Designing a minibinder for RNA polymerase subunit omega

The target is DNA-directed RNA polymerase subunit omega from Lactobacillaceae.

Target sequence: MRITYPSIDDLLEKVDSRYSLSVLAAKRAHQLEAGDPSALKIFKCDKAVGQALEEIEAGKVTVDLSIEA

Starting binder sequence: SIEGLSPEERRHAAALREQVRIARRHGVSPRDALAVYLESAEMYAGEDPKFNATLIDLLRRVLASPELFEEIAREAQ

Every structure and binding outcome here is computed by a model, not measured.

What is your call on Tyr44Asn, in the starting binder's second helix: keep, cut, or indifferent?

Prediction: Cut; modelled binding worsens. A large aromatic side chain gives way to a small polar amide, which may remove a useful packing surface. Neither version can be placed reliably on the target, so contacts cannot confirm that reading.

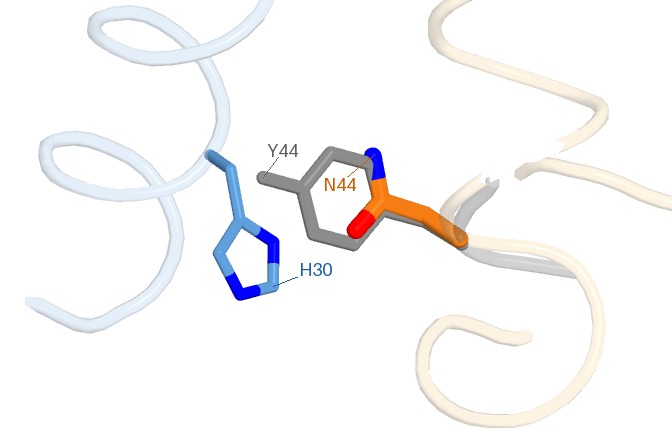
Tyr44Asn near target His30, with the old binder laid onto the new pose, the old side chain gray, the new one orange and the target residue blue. Each close-up shows one of several predicted models, with close polar atoms joined by dashes; the discussion ignores those that don't recur across predictions.

Which binds the target more strongly, the Glu18Met variant or the starting design?

Prediction: Neither; they look equivalent in the model. The mutation replaces a negative charge on the binder's first helix with a flexible hydrophobic side chain. How either version docks is uncertain, and Glu18 stays.

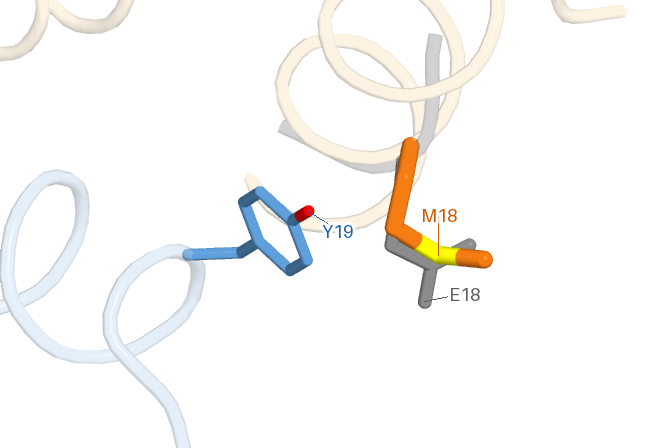
Glu18Met in the binder, with target Tyr19.

Is binding diminished in the Glu18Phe variant?

Prediction: No, computed binding is about level. An aromatic ring does no more here than methionine, and there is still no dependable pose to interpret. The starting design remains the best design so far.

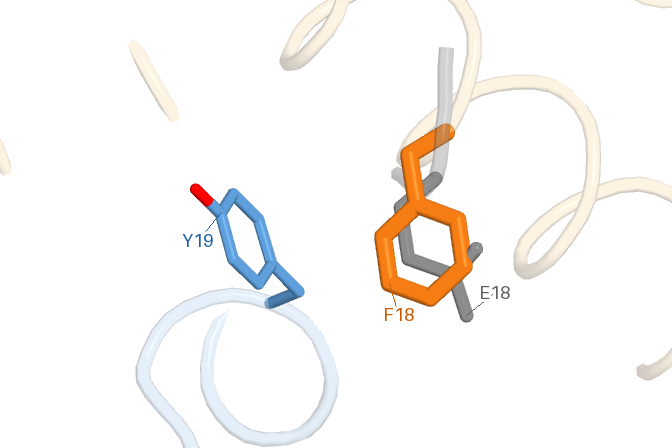
Glu18Phe in the binder, with target Tyr19.

Would you keep Val36Asn, in the binder's second helix, cut it, or be indifferent?

Prediction: Cut; binding is expected to worsen. Asparagine is close to valine in size but polar, so the loss of hydrophobic character may be the cost. With both poses uncertain, that inference rests on chemistry alone.

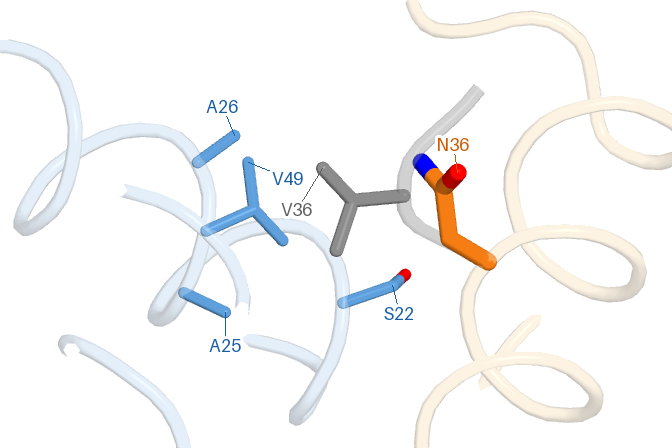
Val36Asn, with target Ser22, Ala25, Ala26 and Val49.

Set Ser40Ile against the best design so far: which binds more strongly?

Prediction: The variant appears far stronger in the model. The binder now has a well-defined pose, with Ile40 on its second helix resting against target Ser22 and Leu53. A branched hydrocarbon probably supplies a hydrophobic anchor that the small, polar serine cannot. Ser40Ile is carried forward.

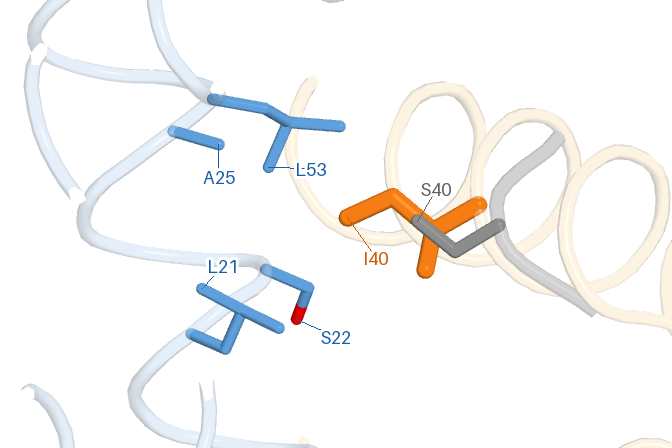
Ser40Ile, with target Leu21, Ser22, Ala25 and Leu53.

Does Ala15Gly, in the binder's first helix, diminish binding?

Prediction: No; predicted binding is enhanced. Binder Ala15 lies against target Tyr19, whereas glycine only grazes it. Glycine usually destabilizes a helix, and less contact is no obvious advantage, but removing the methyl group may give the target's ring room to settle. Gly15 joins Ile40 in the best design so far.

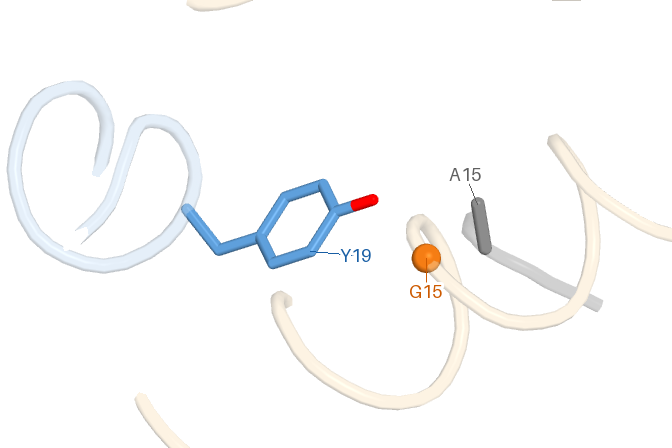
Ala15Gly, with target Tyr19.

Give me a call on Ile22Asn: keep, cut, or indifferent?

Prediction: Cut; computed binding worsens. From the binder's first helix, Ile22 covers target Tyr19, Ser20 and Val23, and asparagine retains only Val23. Binder His26 picks up a contact with target Val23, apparently too little to compensate. This largely nonpolar patch seems to suit a hydrocarbon better than an amide.

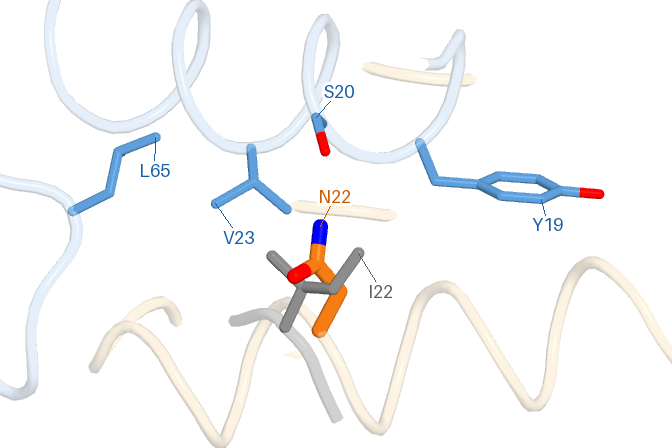
Ile22Asn, with target Tyr19, Ser20, Val23 and Leu65.

How does Val36Phe rank against the best design so far?

Prediction: The best design so far is expected to bind more strongly, so Val36 stays. Valine sits against target Ser22, Ala25, Ala26 and Val49. Phenylalanine loses Ser22, keeps the others and extends to target Ala29 and His30. Touching more residues need not mean fitting better: since asparagine also fares worse, the site probably calls for something both compact and nonpolar.

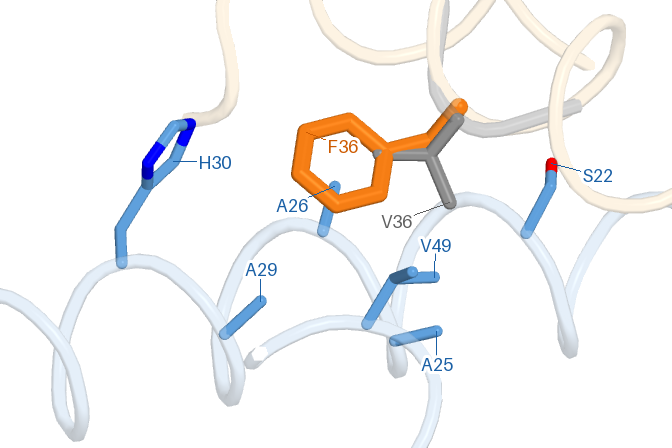
Val36Phe, with target Ser22, Ala25, Ala26, Ala29, His30 and Val49.

Is binding to the target diminished in the Tyr44Leu variant?

Prediction: Yes, modelled binding is greatly diminished. Binder Tyr44 nestles among target Thr4, Pro6, Ser7, Ile8 and Leu11 and hydrogen bonds to the backbone of Pro6. Leucine reaches only Ile8. Binder Asp48 also loses its salt bridge to target Arg18, although binder Tyr37 gains a hydrogen bond to that arginine. Both leucine and the earlier asparagine lack tyrosine's broad ring and far-reaching hydroxyl, which plausibly explains why each falls short. Tyr44 stays.

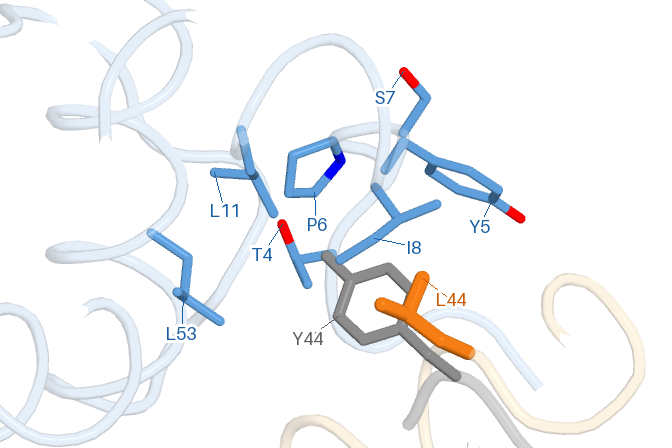
Tyr44Leu, with target Thr4, Tyr5, Pro6, Ser7, Ile8, Leu11 and Leu53.

What do you say to Ile40Ser: keep, cut, or indifferent?

Prediction: Cut; predicted binding worsens sharply. The binder gives up isoleucine's packing against target Ser22 and Leu53, and serine finds no lasting partner on the target. This reversal supports the idea of a hydrophobic anchor at binder position 40, one that still matters with Gly15 present.

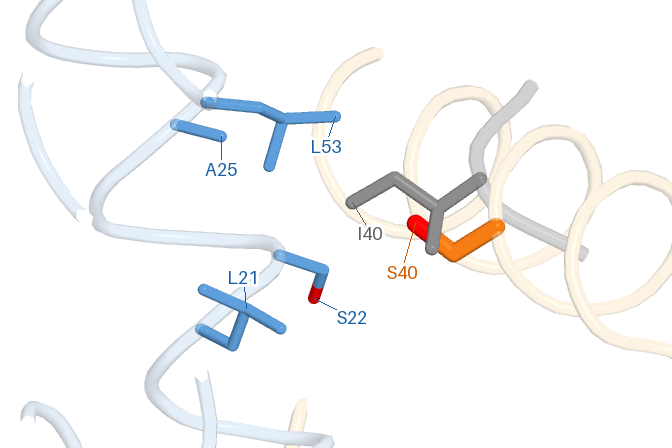
Ile40Ser, with target Leu21, Ser22, Ala25 and Leu53.

Rank Gly15Leu against the best design so far: which binds more strongly?

Prediction: The best design so far has the stronger computed binding and is retained. Leucine does press against target Tyr19, but binder Glu18 loses its contact with that ring, and binder Tyr37 loses its contact with target Arg18. Glycine outranks both alanine and leucine, suggesting that a side chain here interferes with the fit of the surrounding interface.

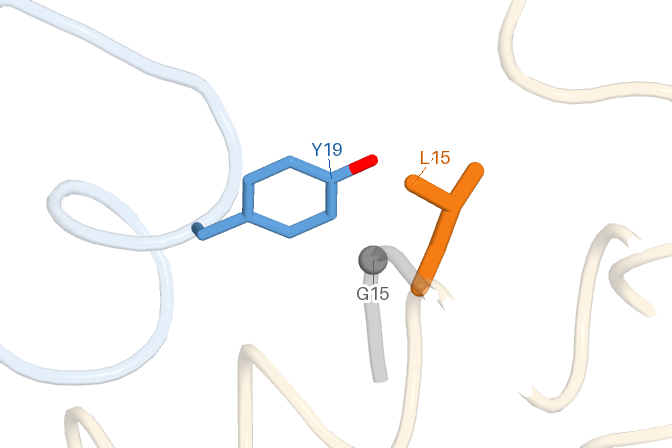
Gly15Leu, with target Tyr19.

Does His26Glu, in the binder's first helix, weaken binding?

Prediction: No, binding is essentially unchanged in the model. Histidine leans on target Leu65, while glutamate instead meets target Val23 and makes a hydrogen bond from its own backbone to target Lys27. The exchange appears to be an even one, with no evident benefit from the added charge. His26 stays.

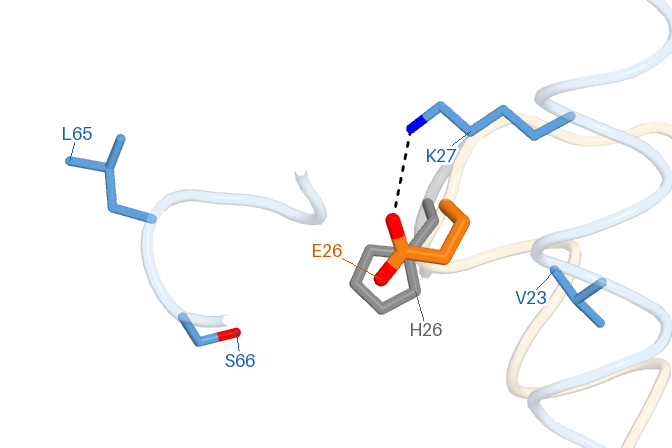
His26Glu, with target Val23, Lys27, Leu65 and Ser66.

Keep, cut, or indifferent: where do you put Asp32Ile?

Prediction: Indifferent; expected binding is flat. At this position on the binder's second helix, aspartate and isoleucine alike merely brush target Ala26. A hydrophobic side chain presumably earns little where it has so little surface to bury against. The mutation is not carried forward.

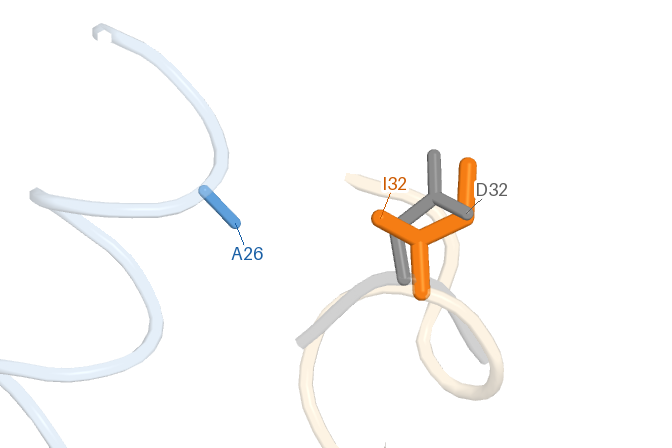
Asp32Ile, with target Ala26.

Which binds more strongly, the His26Asn variant or the best design so far?

Prediction: Neither; their modelled binding looks equivalent. Asparagine preserves histidine's contact with target Leu65 and adds a hydrogen bond through its backbone to target Lys27. Such a bond needs no particular side chain, and here it brings no clear advantage. The binder keeps His26.

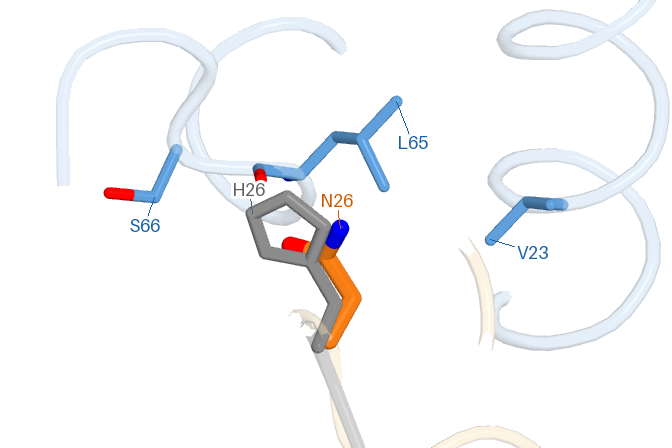
His26Asn, with target Val23, Leu65 and Ser66.

Is binding diminished by Gln19Thr, in the binder's first helix?

Prediction: No; computed binding is enhanced. Binder Gln19 lies against target Tyr19 and hydrogen bonds to target Ser22, whereas threonine only skims target Tyr19 and Val23. Elsewhere, binder Ala23 gains contact with target Val23, and binder Tyr37 loses contact with target Arg18. The shorter side chain may let the helix seat more closely, though the contacts do not fully explain the gain. Thr19 is carried forward with Gly15 and Ile40.

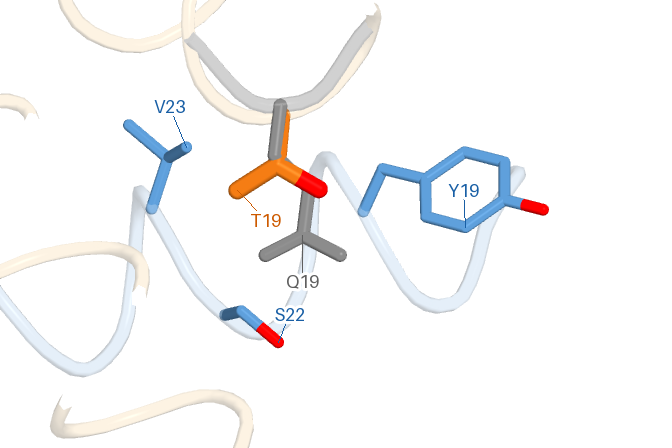
Binder Gln19Thr, with target Tyr19, Ser22 and Val23.

What is your call on His26Tyr: keep, cut, or indifferent?

Prediction: Indifferent; predicted binding is flat. With Thr19 in the binder, His26 already makes the hydrogen bond from its backbone to target Lys27. Tyrosine keeps that bond and adds packing against target Leu65, to no clear effect. The position seems tolerant of acidic, amide and aromatic side chains alike, and histidine remains.

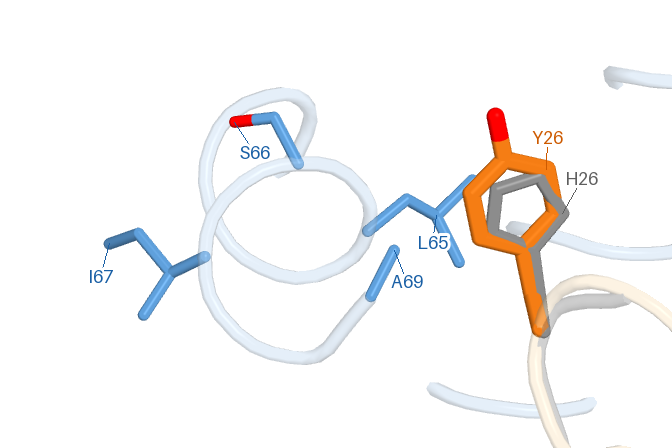
His26Tyr, with target Leu65, Ser66, Ile67 and Ala69.

Compare Ile40Val with the best design so far: which binds more strongly?

Prediction: Neither; the model puts them about level. Binder Ile40 now contacts target Leu21, Ser22 and Leu53, while the shorter valine only just reaches Leu53. The thinner packing might suggest a penalty, so contacts alone do not explain the tie. Given how serine fares, branched, nonpolar character may matter more than exact length. Ile40 is retained.

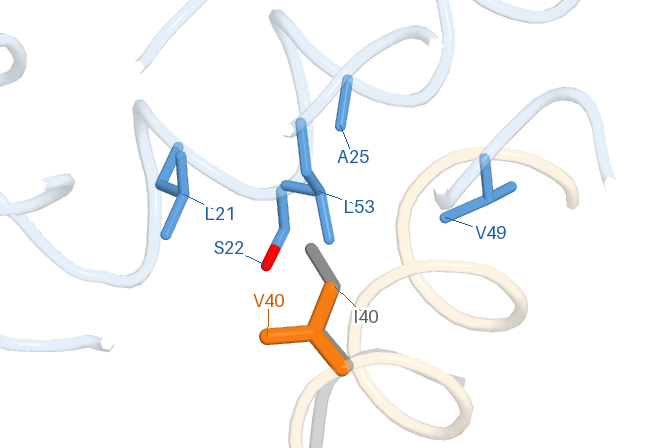
Ile40Val, with target Leu21, Ser22, Ala25, Val49 and Leu53.

Is binding to the target diminished in the Ala23Phe variant?

Prediction: Yes, expected binding falls steeply. Ala23, on the binder's first helix, fits against target Val23. Phenylalanine keeps that contact and adds target Ala26, but binder Ile22 parts from target Ser20, binder Val28 from target Val23, and binder Val36 from target Ser22. The bulky ring probably acts as a wedge between closely fitted surfaces. Ala23 stays.

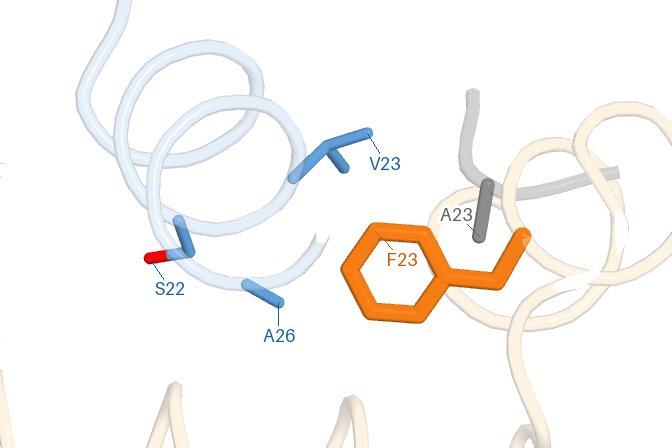
Binder Ala23Phe, with target Ser22, Val23 and Ala26.

The best design overall carries Ala15Gly, Gln19Thr and Ser40Ile. It has a well-defined modelled interface and is predicted to bind far better than the starting design.

Final binder sequence: SIEGLSPEERRHAAGLRETVRIARRHGVSPRDALAVYLEIAEMYAGEDPKFNATLIDLLRRVLASPELFEEIAREAQ

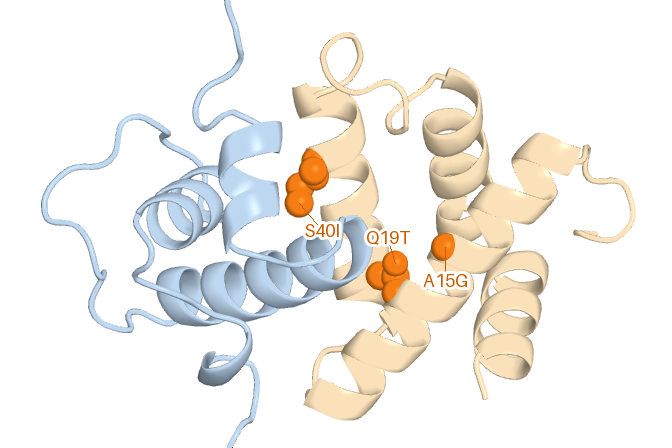
The whole final complex, with the target pale blue, the binder pale orange and the side chains that differ from the start as orange spheres.

What, then, does this target want from a binder? The predictions favor branched hydrophobic side chains against the target's helices. Binder Ile40 meets target Leu21, Ser22 and Leu53, and valine serves about as well in its place. Binder Val36 fits against target Ser22, Ala25, Ala26 and Val49, while binder Ile22 covers target Tyr19, Ser20 and Val23. They also favor tyrosine at binder position 44, packed against the target's N-terminal region and hydrogen bonded to the backbone of target Pro6. In the binder loop that follows, Glu47 hydrogen bonds to target Thr4, Asp48 forms a salt bridge with target Arg18, and Phe51 rests on target Ile8 and Arg18, although no variant tests these positions directly.

Along the binder's first helix, the predictions favor leaving room for target Tyr19 and Val23, with glycine at binder position 15, threonine at 19 and alanine at 23. The mutations tried at binder positions 18, 26 and 32 make little difference, though those at 18 are tested only on a design with an uncertain pose. What the predictions argue against in the binder is a small polar residue at 22, 36 or 40, a smaller replacement for Tyr44, and bulk at 15, 23 or 36, even when the larger side chain touches more of the target.